Side-chain replacements in a nanobody against a Microvirga DUF6894 protein

The target is a DUF6894 domain-containing protein from Microvirga: MRCFFHLVNDHEEIVDNTGIEVHDLESAKDQAQLAITELRHEIGADIDNWSGWRLDIVCSQGTLLHSMSLNNTVH

The starting nanobody, numbered sequentially along its chain, is: QVQLVESGGGLVQPGGSLRLSCAASGFNFSDNALTWVRQAPGKGPEWIAVITRLGIVYRTDSTKGRFTISRDNAKNTLYLQMTSLKPEDTALYYCAKSDDDGVGRAYRGPGTQVTVSS

Co-folded model of the target and the binder:
Amino acid sequence: MRCFFHLVNDHEEIVDNTGIEVHDLESAKDQAQLAITELRHEIGADIDNWSGWRLDIVCSQGTLLHSMSLNNTVH
Amino acid sequence: QVQLVESGGGLVQPGGSLRLSCAASGFNFSDNALTWVRQAPGKGPEWIAVITRLGIVYRTDSTKGRFTISRDNAKNTLYLQMTSLKPEDTALYYCAKSDDDGVGRAYRGPGTQVTVSS
Repeated sequence: MRCFFHLVNDHEEIVDNTGIEVHDLESAKDQAQLAITELRHEIGADIDNWSGWRLDIVCSQGTLLHSMSLNNTVH
Repeated sequence: QVQLVESGGGLVQPGGSLRLSCAASGFNFSDNALTWVRQAPGKGPEWIAVITRLGIVYRTDSTKGRFTISRDNAKNTLYLQMTSLKPEDTALYYCAKSDDDGVGRAYRGPGTQVTVSS
């Protein structure tokens, strides 16, 4: 299945126009978590200012499948 | 061995456009975030943008949306599309990646020179 990963807050949206092919929603969630971890490593302390930001996982038909807060990322 | 090689730099007039490429090898490109950094003569490095394994982009405000980072995982290549170029964009541009321990920008290429002048 093709999933799109939008970075969103109350005021703006950074749209993923490409997406990736994944087996299922759990695989999409795992990839999303890894991407959030990468952002933390590359941006450093600035990611603490991501309060209110979330990552939305959307299907090719535009349906919201899952939403993850950037503040709730694991290690 | 990790290898990053930039290309596409050159001399361009103000208002012009340039597309930089970064060819990658020696690591799993699709599983890594990649960044563009620039360094003007006599100045410290300035981080420009990051693109994650998923294509999520975060970029510095200093380029005001004139620069677009992208990736092509099938070609193991990172891109920087630059538009509306200004003399202050003159710098050495290089790509970078973190190491396996999460140290950001641990690996970088030699860079490609961009010169914006009349």

All structures here are modelled, so every effect on binding is a prediction rather than a measurement.

Binder V50, in CDR2, rests against target E42. True or false: the V50Y mutant and the starting design, our first working design, are predicted to bind about equally?

Result: False; predicted binding is far worse. The mutant cannot be placed reliably, suggesting that tyrosine is too bulky beside the target helix.

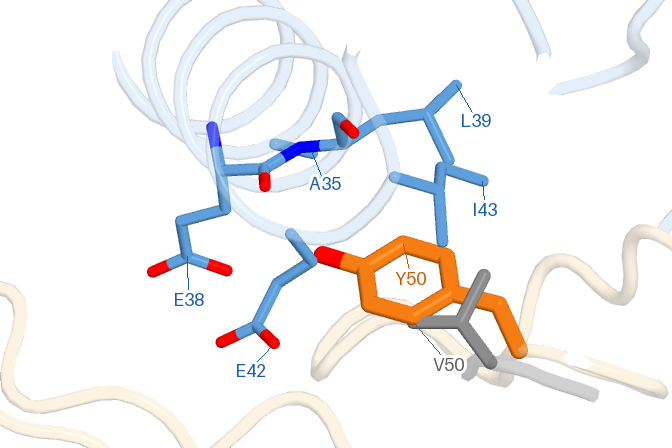
V50Y near target E38, L39, E42 and I43, with the old side chain gray, the new one orange and target residues blue. These views use one predicted model apiece and draw its polar contacts as dashes; the text goes by what most predictions agree on, which may be fewer bonds.

Binder R53, in CDR2, touches target L34 and A35 and holds E38 through a salt bridge and a backbone hydrogen bond. Is predicted binding preserved, improved or reduced by R53N?

Result: Reduced. No dependable pose emerges, so the cause is unclear.

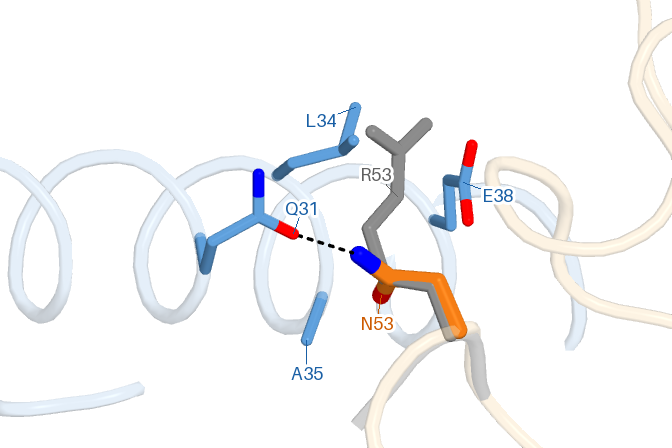
R53N beside target Q31, L34, A35 and E38.

Binder L54, in CDR2, lies against target F5, I20, Q31, A32 and A35. Is L54W expected to bind more tightly than the working design?

Result: No, predicted binding is essentially unchanged, and leucine stays. The pose shifts and tryptophan hydrogen-bonds to target Q31, so new contacts may offset lost packing.

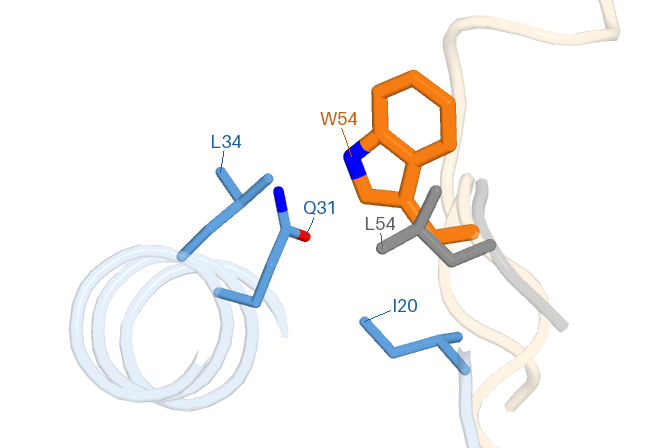
L54W near target I20, Q31 and L34, with the binders overlaid.

Binder T35, in CDR1, contacts target E42. What is your call on T35A: keep, cut or indifferent?

Result: Cut; computed binding worsens sharply, and the pose becomes uncertain. Alanine lacks threonine's hydroxyl and branching methyl, either of which may help seat the glutamate.

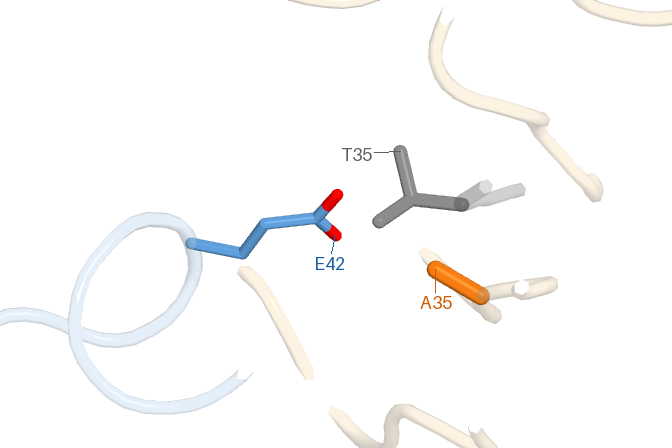
T35A beside target E42.

L54H/V57M/G102Y replaces the binder leucine beside target F5 and I20, along with V57 in CDR2 and G102 in CDR3, which graze target I14 and H41 respectively. Is it positive, negative or null for predicted affinity?

Result: Null, most likely, and none is kept. In a shifted pose, histidine and methionine make only glancing contacts and tyrosine finds no lasting partner. Individual effects could be small or could cancel.

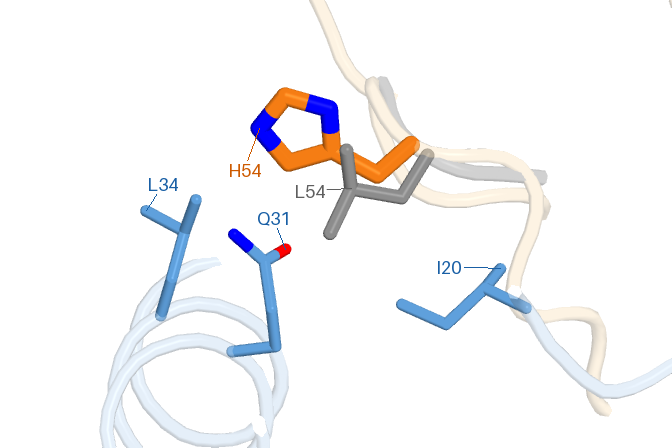
L54H near target I20, Q31 and L34, with the binders overlaid.

Binder R105, in CDR3, only brushes target E42. True or false: R105Y leaves predicted binding about the same?

Result: Probably false; modelled binding seems worse, with no reliable pose. A positive charge may suit this acidic stretch of the target.

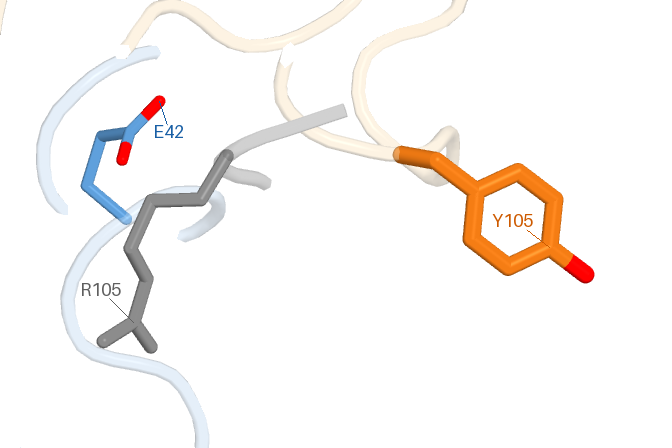
R105Y near target E42, overlaid on the earlier pose.

V50H again replaces the binder valine that meets target E42. Is predicted binding preserved, improved or reduced?

Result: Reduced. As with tyrosine, the nanobody has no clear placement, consistent with a site too cramped for rings.

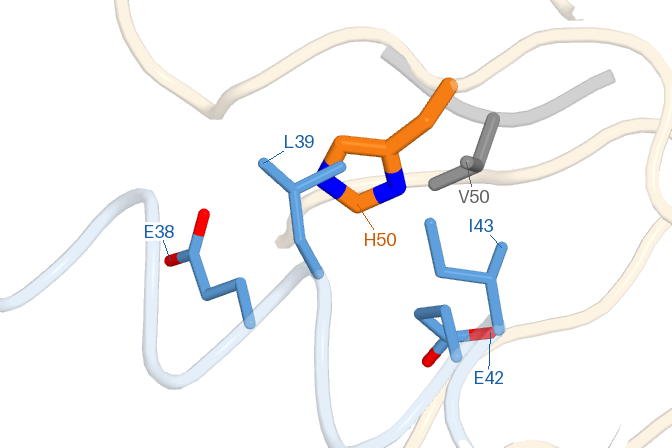
V50H among target E38, L39, E42 and I43.

R53Y removes the binder arginine paired with target E38. Does the modelled mutant bind more tightly?

Result: No, it is predicted to bind about equally, so arginine stays. The pose shifts, with tyrosine against target L34 and E38 and the backbone hydrogen bond intact. The salt bridge appears dispensable.

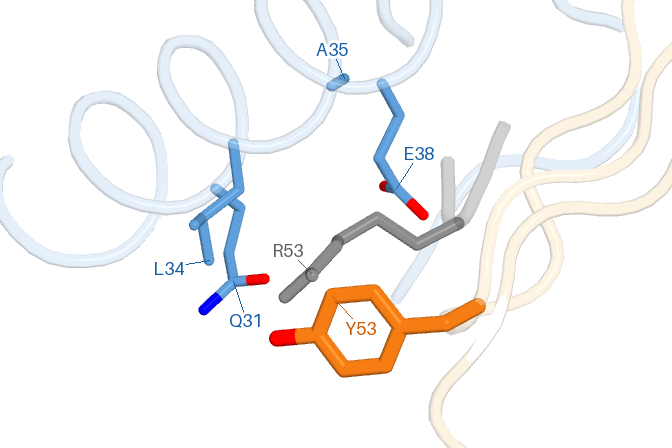
R53Y beside target Q31, L34, A35 and E38.

Binder V57 has only faint contact with target I14. Is V57T one to keep, one to cut or a matter of indifference?

Result: Keep; predicted binding improves, and V57T enters the working design. Threonine just grazes target W50, while binder Y58 gains a hydrogen bond to target N49. The benefit of this similarly shaped but more polar residue may be indirect.

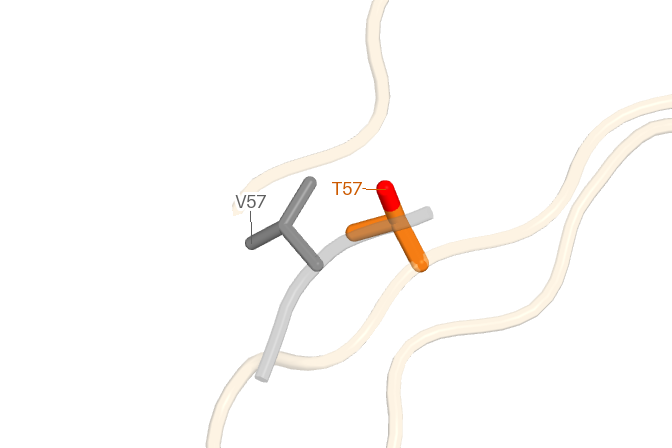
V57T, with no target residue near enough to draw.

Binder R53 now hydrogen-bonds to target Q31 as well as contacting L34, A35 and E38. Would you rate R53F positive, negative or null for predicted affinity?

Result: Negative, most likely. Phenylalanine keeps the packing and backbone hydrogen bond but loses arginine's polar side-chain contacts, and binder Y58 lets go of target N49. Since tyrosine is tolerated, having a suitable polar group may matter more than charge.

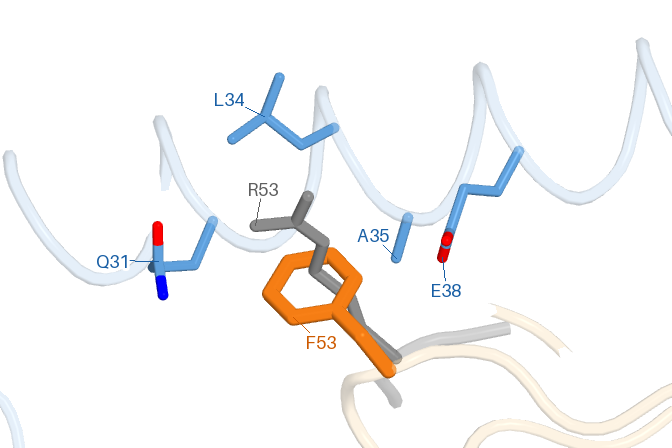
R53F beside target Q31, L34, A35 and E38.

T35G removes a binder side chain that leans on target E42. True or false: the mutant and the working design are expected to bind about equally?

Result: False; predicted binding is far weaker, with no trustworthy pose. Glycine adds flexibility, but the similar loss with alanine points to the missing threonine side chain.

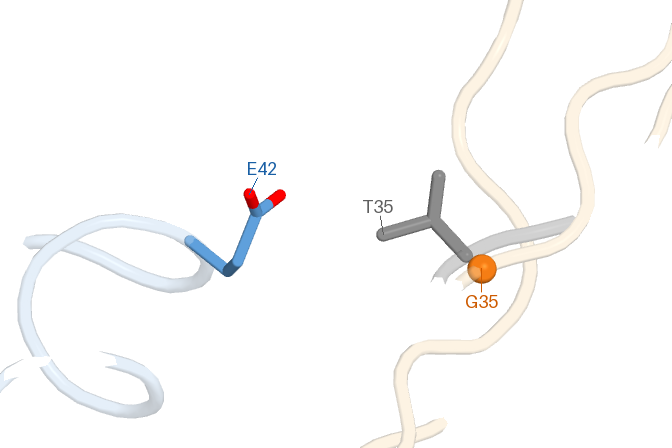
T35G near target E42, overlaid on the earlier pose.

Binder T52, in CDR2, sits against target A35 and L39. Does T52S preserve, improve or reduce computed binding?

Result: It is reduced. Serine touches the same residues, so the contacts do not explain the loss, though threonine's methyl may fill this nonpolar spot better.

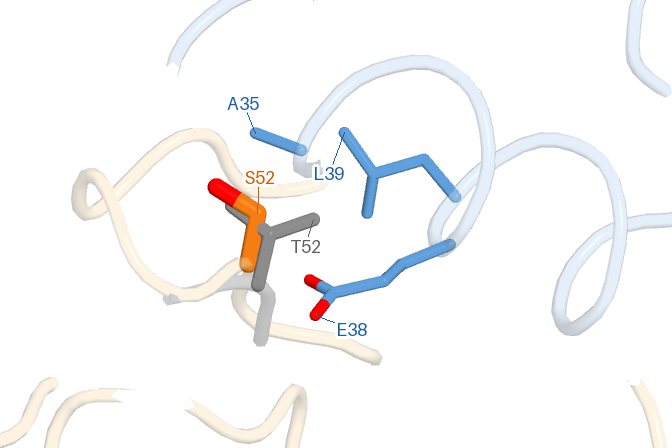
T52S beside target A35, E38 and L39.

R53S shortens the binder side chain that spans target Q31, L34, A35 and E38. Should we expect tighter binding?

Result: Yes, predicted binding is tighter, and R53S joins the working design. Serine hydrogen-bonds to target E38 through both side chain and backbone. As the pose shifts, binder T35 hydrogen-bonds to target E42 and binder framework residue W47 meets target D46. A short hydroxyl side chain may fit E38 in a way asparagine cannot.

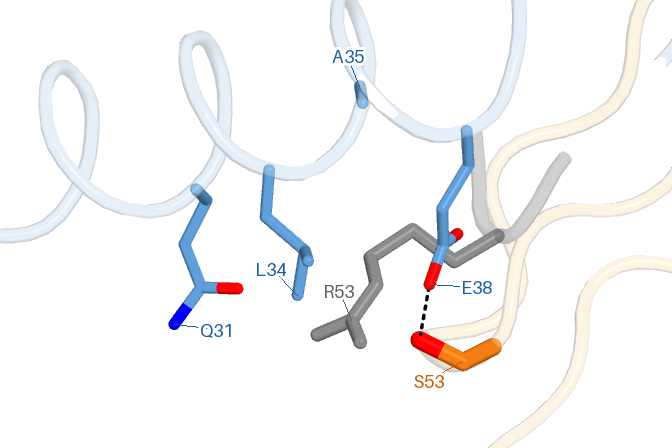
R53S beside target Q31, L34, A35 and E38.

Binder T57 now hydrogen-bonds to target T18, binder S98 in CDR3 hydrogen-bonds to target E42, and binder G102 skims target H41. What is the call on T57H/S98D/G102L: keep, cut or indifferent?

Result: Cut; predicted binding falls steeply and no convincing pose remains. Aspartate could repel target E42, but no single replacement can be blamed.

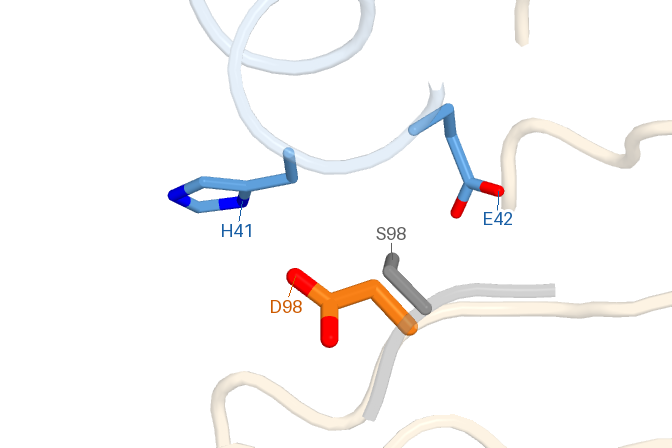
S98D beside target H41 and E42.

Binder L54 now touches target Q31 and L34, and binder K97 in CDR3 brushes target E42. Binder Y58, in CDR2, hydrogen-bonds to the backbone of target F5 and contacts L7, I14, D16 and L39. Is L54I/Y58L/K97R positive, negative or null for predicted affinity?

Result: Positive, most likely, and all three carry forward. In a shifted pose, isoleucine reaches target F5, I20, Q31 and A35, leucine meets L39 and W50, and arginine only brushes E42. Better nonpolar packing is plausible, but the credit belongs to the set.

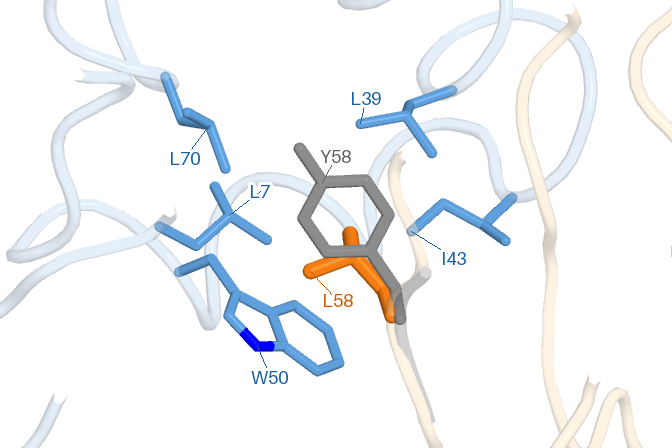
Y58L among target L7, L39, I43 and W50, with the binders overlaid.

Binder S98 holds target E42 through backbone and side-chain hydrogen bonds. True or false: S98R is predicted to bind about as well as the working design?

Result: False; computed binding is far worse. Arginine lies against target H41 and E42 without those hydrogen bonds. Opposite charge apparently cannot substitute for serine's compact geometry.

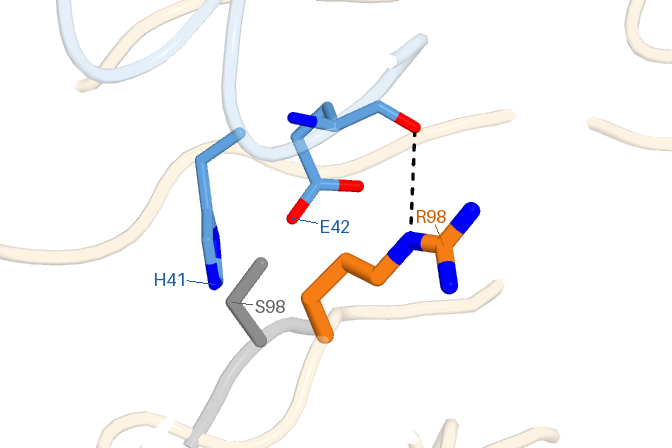
S98R beside target H41 and E42.

Binder I54 nestles against target F5, I20, Q31 and A35. Is predicted binding preserved, improved or reduced after I54A?

Result: Improved, and the replacement is kept. Alanine touches only target I20, but binder I56 gains target D16 and I20, and binder W47 gains target I14 while losing other contacts. The smaller residue may let CDR2 settle against the target loop.

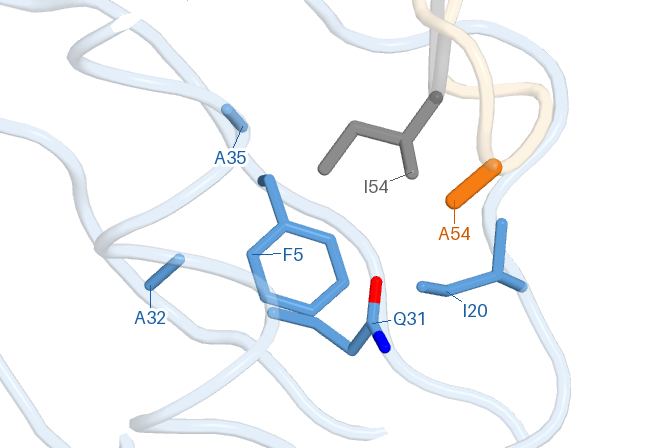
I54A among target F5, I20, Q31, A32 and A35.

The best design carries R53S/L54A/V57T/Y58L/K97R and is predicted to bind far better than the start, with a confidently modelled interface: QVQLVESGGGLVQPGGSLRLSCAASGFNFSDNALTWVRQAPGKGPEWIAVITSAGITLRTDSTKGRFTISRDNAKNTLYLQMTSLKPEDTALYYCARSDDDGVGRAYRGPGTQVTVSS

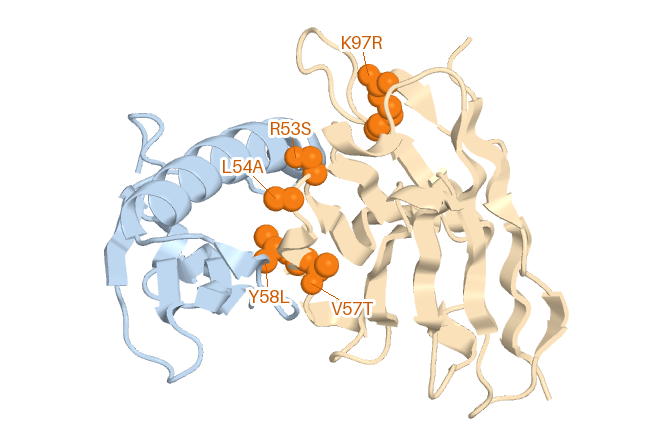
The final complex, with the target pale blue, the binder pale orange and side chains that differ from the start as orange spheres.

The predictions favor small hydroxyl side chains facing the target's acidic helix: binder S53 at target E38, and binder T35 and S98 at target E42. Binder R105, which ends in a salt bridge with target D46, is probably worth retaining. Along the target loop they favor threonine at binder position 57, which finally hydrogen-bonds to target D16, N17 and T18 through its backbone or side chain.

For packing, they favor modest size: binder V50 and T52 against target L39, and binder A54 against target I20. Binder W47, I56 and L58 cover nonpolar target residues including F5, L7 and I14, though none is tested alone. They disfavor rings at binder position 50, trimming T35 or T52, asparagine or phenylalanine at 53, and arginine, possibly also aspartate, at 98. Against these glutamates, a well-placed hydrogen bond appears more useful than positive charge alone.